Designing a minibinder against a DUF922 domain-containing protein

The site on this DUF922 domain-containing protein poses a problem of mixed chemistry. A helix displays aromatic and aliphatic side chains among amides and acids, with strands running alongside. A binder must cover the nonpolar surface without leaving polar groups buried and unpaired. All structures and outcomes here are computed, and none comes from an experiment.

Target sequence: MFFLPFGQMKVRTLPAPPTKITAIQLTIEDREETDKKTTDTLFYSPARKLRWDDFLGKPSPAGASAAVSYTSFSYEGSSNLVHDTLRIKLIMQVFFIKSASWVRDDARENYALMHEQLHFDITRLVVERFKQKLRQTALNRDDYDSVIQYQYLQSFQEMNRMQYAFDRETHHGTDMAAQVHWRDKIVLGLKNKGVMPEELGFDLFGNAGPQ

Starting minibinder, 94 residues: SEFVRIIKELMDELIEFFVRELDKTDDPKERKAIIRLFNFFIELLERLLEEIEERYKDLDEDDYAEFKKAKPELKALRGFRVTDGRFFAAFRAY

Computed backbone of the complex, before any changes:
Amino acid sequence: MFFLPFGQMKVRTLPAPPTKITAIQLTIEDREETDKKTTDTLFYSPARKLRWDDFLGKPSPAGASAAVSYTSFSYEGSSNLVHDTLRIKLIMQVFFIKSASWVRDDARENYALMHEQLHFDITRLVVERFKQKLRQTALNRDDYDSVIQYQYLQSFQEMNRMQYAFDRETHHGTDMAAQVHWRDKIVLGLKNKGVMPEELGFDLFGNAGPQ
Amino acid sequence: SEFVRIIKELMDELIEFFVRELDKTDDPKERKAIIRLFNFFIELLERLLEEIEERYKDLDEDDYAEFKKAKPELKALRGFRVTDGRFFAAFRAY
């Protein structure tokens, strides 16, 4: 296991003996985008949509996709004991990597950009779901870091499944009706703090059914 | 490319294996041990990618560029660690 810089943690005196914990506080924040042109990482913001100028990677030879978005998520965590309360702070990072993302020159159209924006929106949606699961999870002093990482791995798998299903069902964006359906689900899911319409028993086409 | 696809498939299989092992236990000590082992394999893969990068840096710009795309994904899978009551889950974009 690699850790942060070697000397950072070793120069501190040993902490006081463990104190009885009577409360755990979890705070979750989102890393905000600053839109610095020189950085390769673009953090998600509702106010900042993707632009083709964000796609800096070299296009691959012809294949199933005319564009590729590299998007993922991670977290930064810290904790400290204040009196008898364990305070845990997480900073969520939803990001797009410009140098790993590309578009063929003949495919730089608005509809294609919307498809790539939906990939980025799905990553944010999964993080909203991850945050909700964490808020519902019992945490304790002994293993909260491992519980959070386990939830992260499950959410990472969820992100991969949803991204794959999106491309499969929209035929990489060429099925316009399917893409509109996906966009509507994603928009509603983001509005509802990660809860998808199917989980509320609502079908976007007006059918109420098991979902 | 094929190289990036292979790395992503390996990462997905690794995650699936470890999530299945985590699903089998409610024991905090066992969970911590499984997570430590996962983090060890991720770190090993990062070291292997670093060694491959050193060997291929001058050979083929396309292969090298594709290799560089895999590193941020591996870094993003690193989670969260705790040492001495203060910790950061390191995140670095490459």

Each round edits the best design so far, called the reference, and is compared with it. Edits always name binder residues.

Round 1. The edits are D23K, L74V and F91M. Binder D23 hydrogen-bonds to target Y150, while the other two make no lasting contact. Predicted binding is essentially unchanged, and the starting design remains the reference. K23 only grazes Y150, and V74 and M91 stay off the target, suggesting that the hydrogen bond is dispensable.

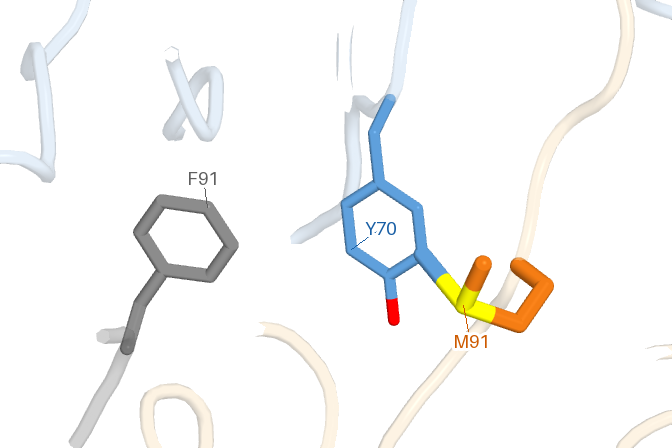
F91M near target Y70, with the old binder overlaid on the new pose; old side chains are gray, new ones orange and target residues blue. Each close-up shows one of several predicted models, with close polar atoms joined by dashes; a bond that most other predictions lack is treated as absent in the text.

Round 2. I35Q, K69Y and A76S alter residues that respectively lie against target S146 and Q149, touch A100, and make a backbone hydrogen bond to Y152. The variant underperforms in silico. Q35 hydrogen-bonds to S146 and Q149, and Y69 reaches target Y70, I97, S99 and A100, but S76 loses the bond to Y152. The new polar contacts may not repay the cost of shedding water.

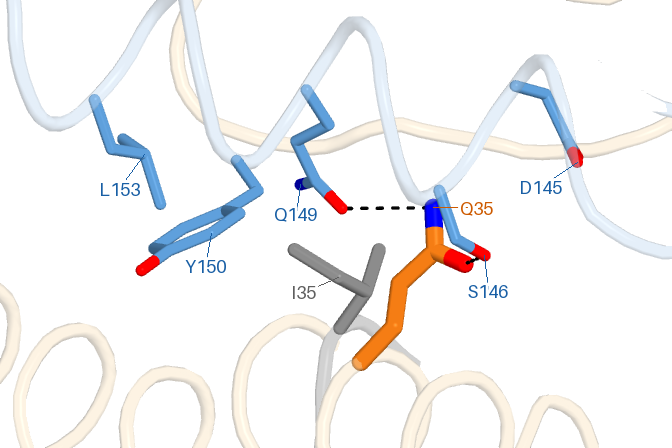
I35Q beside target S146, Q149 and Y150.

Round 3. I15W comes with R81I and F88A. Only I15 engages the target, at L153, F156 and Q157. Predicted affinity is far lower. W15 keeps those partners and hydrogen-bonds to the L153 backbone, but the pose shifts and binder F80 leaves target Y75. I81 brushes the target and A88 stays clear. The bulky indole may disturb the fit, though the edits cannot be separated.

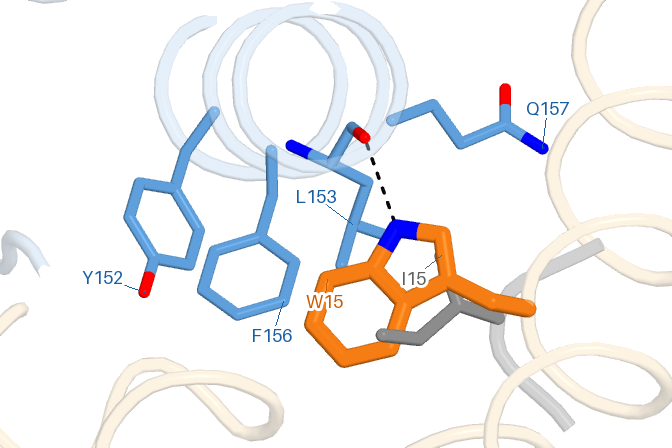
I15W among target L153, F156 and Q157.

Round 4. The edits are F80R, R81Y and F88H. Binder F80 fills a pocket formed by target Y75, G77, L90, Y144 and D145; the other two have no stable partners. Predicted binding holds level, so the reference stays. Y81 takes over the pocket, while R80 makes a backbone hydrogen bond with target G77. One ring apparently substitutes for another, suggesting that filling the pocket matters more than which position fills it.

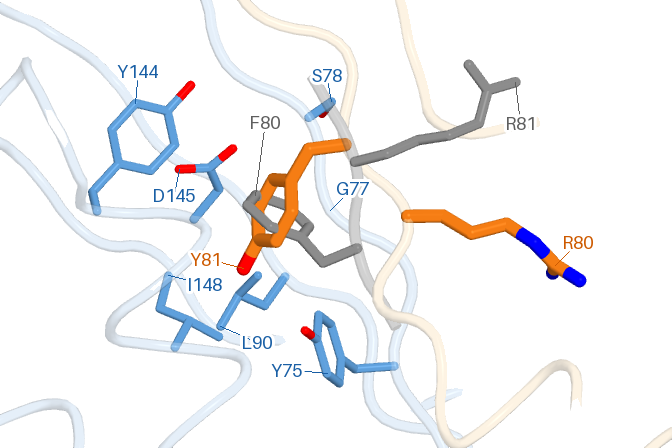
F80R and R81Y by target Y75, G77, L90 and Y144.

Round 5. I15T, I35H and F80K change the residues at target L153 and F156, at S146 and Q149, and in the pocket. The combination is predicted to diminish binding sharply. No reliable pose emerges, so new contacts cannot be read. Making all these hydrophobic contact residues polar at once plausibly removes too much of the drive to associate.

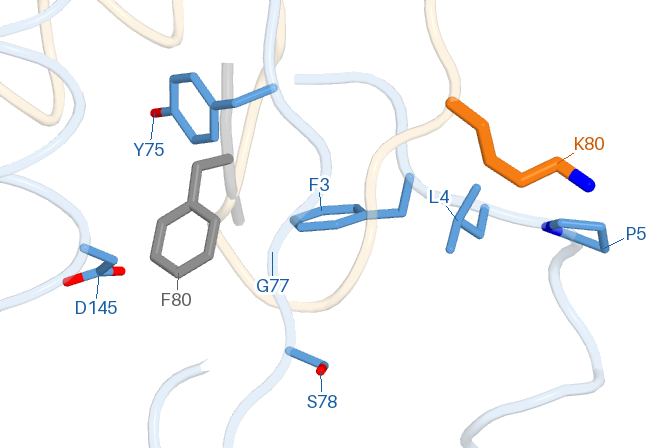
F80K overlaid on the reference pose, near target Y75, G77 and D145.

Round 6. A76L is joined by A89P and R92K. Binder A76 has its backbone bond to target Y152, and the others make no persistent contact. The variant outperforms in silico and becomes the reference, carrying all three edits forward. L76 rests against target F95, P89 stays away, and K92 skims G77. In the shifted pose, binder L77 gains target Q149 and L153, binder R81 meets E76, and binder F80 leaves Y75. Leucine against an aromatic ring is a plausible benefit, but proline could also help by reshaping its strand.

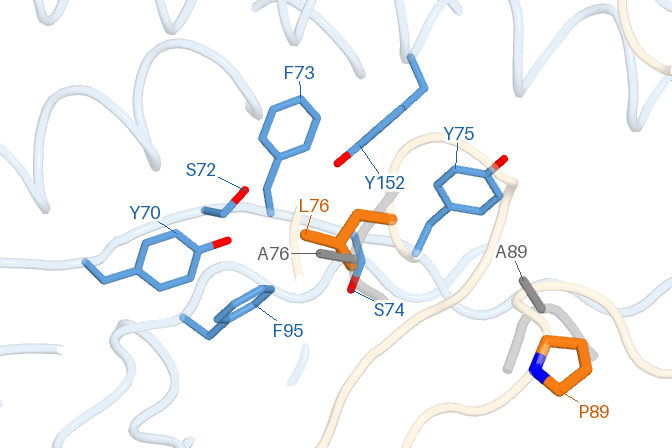
A76L and A89P with target Y75, F95 and Y152.

Round 7. A65S, R78K and F80M replace residues that now only graze target W102, Q149 and S74, respectively. Predicted binding is reduced. S65 and M80 lose touch, and K78 remains marginal. Elsewhere, binder E73, R81 and A90 part from target Y70, E76 and Y75. The cost seems to lie in the shifted pose, which the edited residues' faint contacts do not explain.

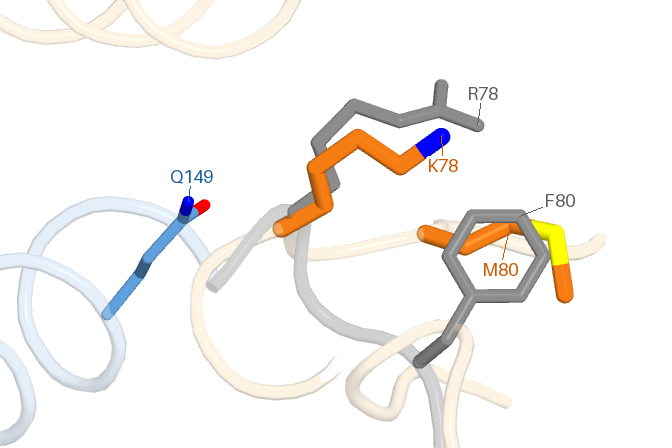
F80M and R78K near target Q149, with the old binder overlaid on the new pose.

Round 8. The edits are L22Y, I35H and K68M. L22 contacts target Y150, I35 covers S146 and Q149, and K68 touches A100 and hydrogen-bonds to the S99 backbone. Predicted affinity is lower. Y22 and H35 form hydrogen bonds to Q149 and S146, respectively, but M68 disengages and binder K32 loses its bond to target D142. As in round 2, a polar residue at binder position 35 gains hydrogen bonding with no net benefit to the variant.

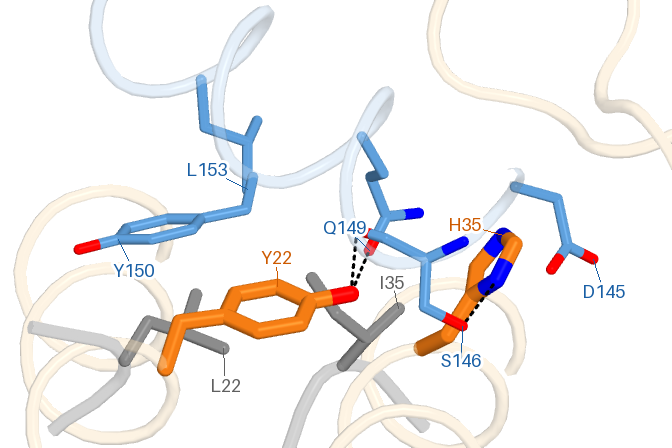
I35H and L22Y against target S146, Q149 and Y150.

Round 9. L22E, F38L and R81E change residues that respectively touch target Y150, touch L153, and form a salt bridge with E76 while contacting Q93. The variant underperforms badly in silico, and its placement is too uncertain to assign contacts. In the reference pose, E81 would face a like charge and E22 would put a carboxylate at a nonpolar contact. Either could contribute, as could the smaller L38.

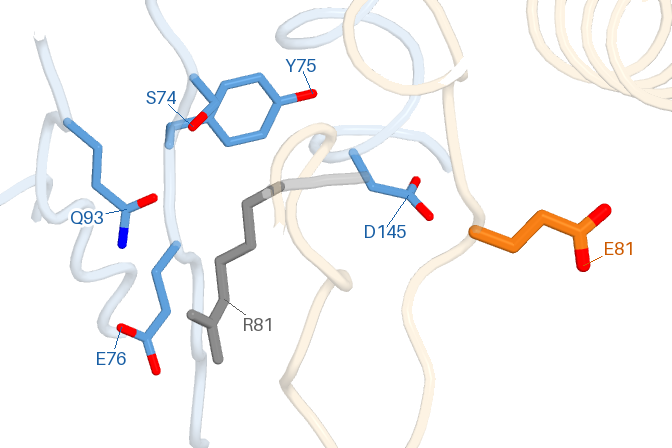
R81E overlaid on the reference pose, near target E76 and Q93.

Round 10. E73I and L77I accompany R78K. E73 lies against target Y70 and F156. L77 touches L153 and F156, with a backbone bond to Q149, which R78 merely brushes. These edits are predicted to diminish binding. I73 retains only Y70, while I77 and K78 have no lasting contact. Isoleucine branches close to the backbone and may lack the reach needed for F156.

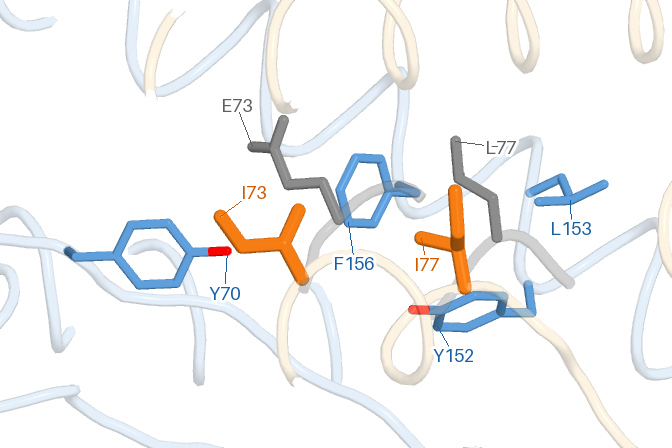
L77I and E73I beside target Y70, L153 and F156.

Round 11. The edits are E73K, R78A and F80Y. E73 spans target Y70 and F156, while R78 and F80 graze Q149 and S74. Predicted binding is reduced. K73 turns to target A100, A78 and Y80 make no stable contact, and binder L77 loses L153. Both replacements of E73 give up F156, hinting that glutamate fits here, although both also come with the loss of R78.

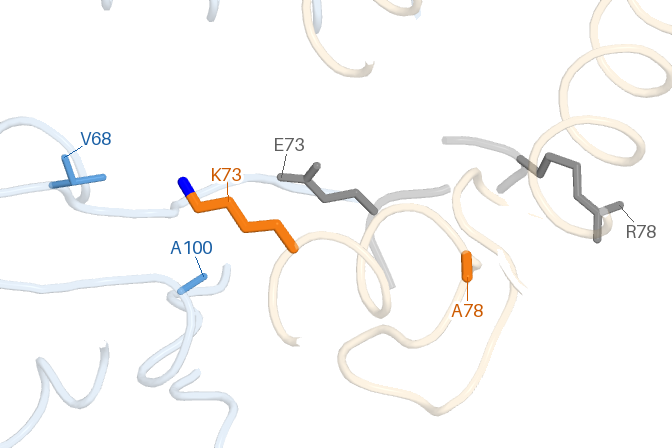
E73K and R78A near target V68 and A100, with the old binder overlaid on the new pose.

Round 12. I35V, D84E and F91Y are tried together. I35 covers target S146 and Q149, and D84 hydrogen-bonds to D40 and T41. F91 now occupies the pocket that binder F80 originally held, also reaching target S78 and I148. Predicted affinity is much lower, and the binder adopts a different pose. V35 keeps its partners, but E84 loses its bonds and Y91 leaves the pocket. The pocket accepted tyrosine from position 81, so any difficulty with the hydroxyl probably depends on its orientation.

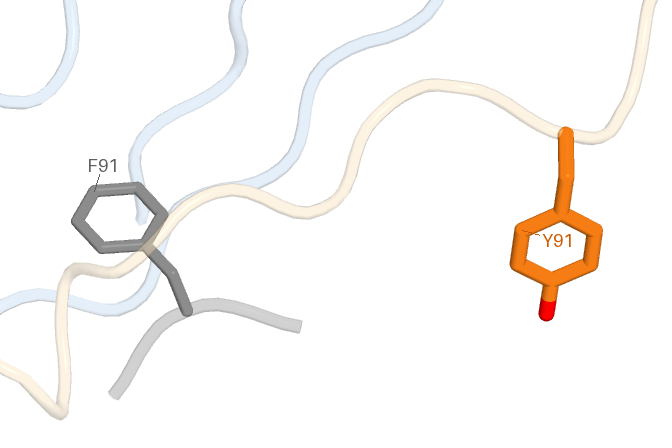
F91Y, with the old binder overlaid on the new pose and no target residue close enough to draw.

Round 13. The edits are P72I, F80Y and F88V. P72 touches target Y70, F80 skims S74, and F88 has no steady partner. Predicted binding is improved, and the variant becomes the reference with all three edits. I72 contacts both Y70 and I97, Y80 makes a backbone hydrogen bond to S74, and V88 stays clear. Binder K68 also gains a bond to target S99. Isoleucine offers more nonpolar surface and, unlike proline, a backbone NH for its helix. It is a likely contributor, though no variant isolates it.

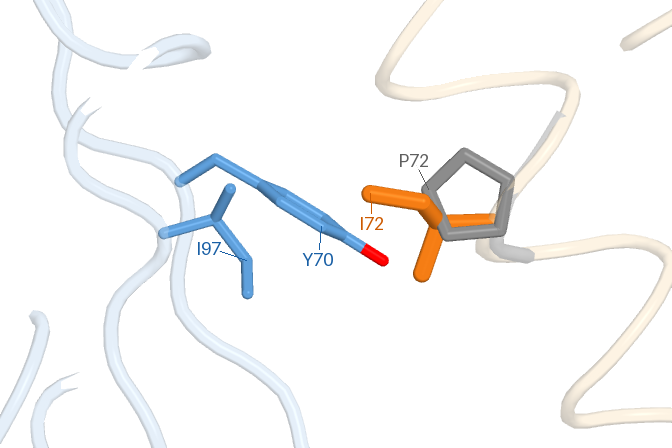
P72I with target Y70 and I97.

Round 14. F3L and E61D alter residues without stable contacts, and F91M changes the pocket's occupant. Predicted binding is about the same, so the reference stands. L3 stays off the target, and D61 forms a salt bridge with target K58. M91 holds Y75, G77 and Y144, only part of the pocket. A flexible nonpolar chain may suffice, or the salt bridge may offset a loss.

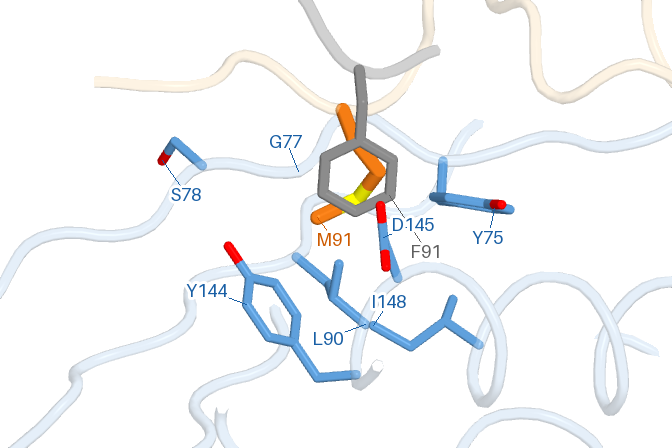
F91M among target Y75, G77 and Y144.

Round 15. The edits are E16H, A90H and F91H. E16 grazes target Q157, A90 touches Y75 and pairs its backbone with G77, and F91 fills the pocket. The variant underperforms in silico. H16 remains peripheral, H90 and H91 both disengage, and binder Y80 loses target S74. A polar imidazole probably suits the pocket poorly, and extra bulk at position 90 may prevent backbone pairing.

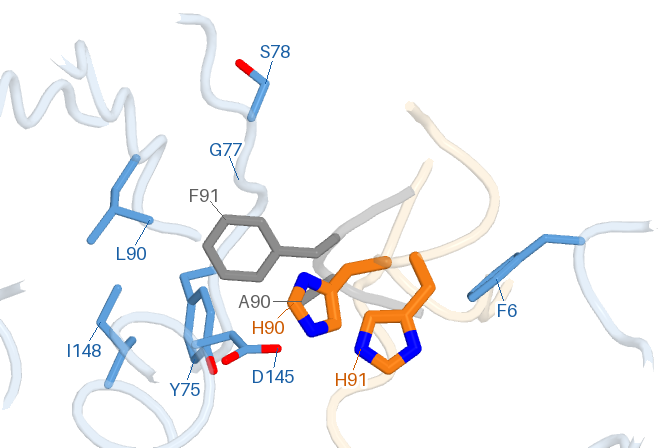
F91H and A90H near target Y75, G77 and L90.

The best design is the one from round 13, carrying P72I, A76L, F80Y, F88V, A89P and R92K. Its predicted binding is far better than the start's, and its interface is modelled with confidence.

Final sequence: SEFVRIIKELMDELIEFFVRELDKTDDPKERKAIIRLFNFFIELLERLLEEIEERYKDLDEDDYAEFKKAKIELKLLRGYRVTDGRFVPAFKAY

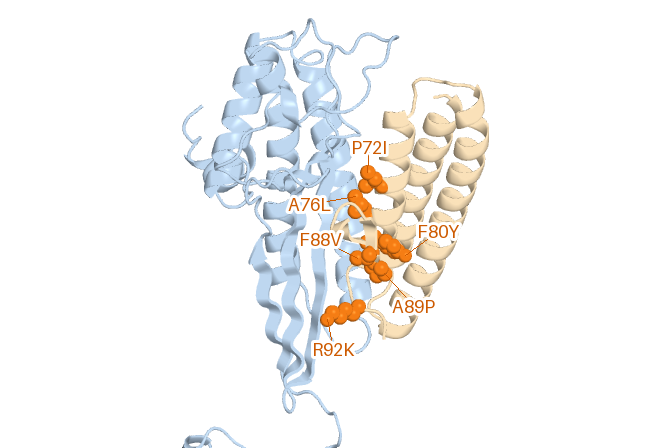
The final complex, with the target pale blue, the binder pale orange and side chains that differ from the start as orange spheres.

The predictions favor broad nonpolar coverage with a polar rim. Binder I15, V19, L22, I35, F38 and L77 cover the target helix from S146 to Q157, and I72 and L76 add aliphatic contacts with target Y70, I97 and F95. The pocket around target Y75, L90 and Y144 is best served by a nonpolar side chain at binder position 91, phenylalanine or possibly methionine, beside a small A90 whose backbone pairs with target G77. At the rim, binder R31 and R81 complement target D143 and E76, and binder E73 lies across Y70 and F156.

With the caution that edits always came in groups, the predictions disfavor polar replacements at binder positions 22 and 35, tryptophan or threonine at 15, isoleucine at 77, an acid at 81, and tyrosine or histidine at 91. Added hydrogen bonds offer no assurance of better predicted binding when the surrounding fit is disturbed.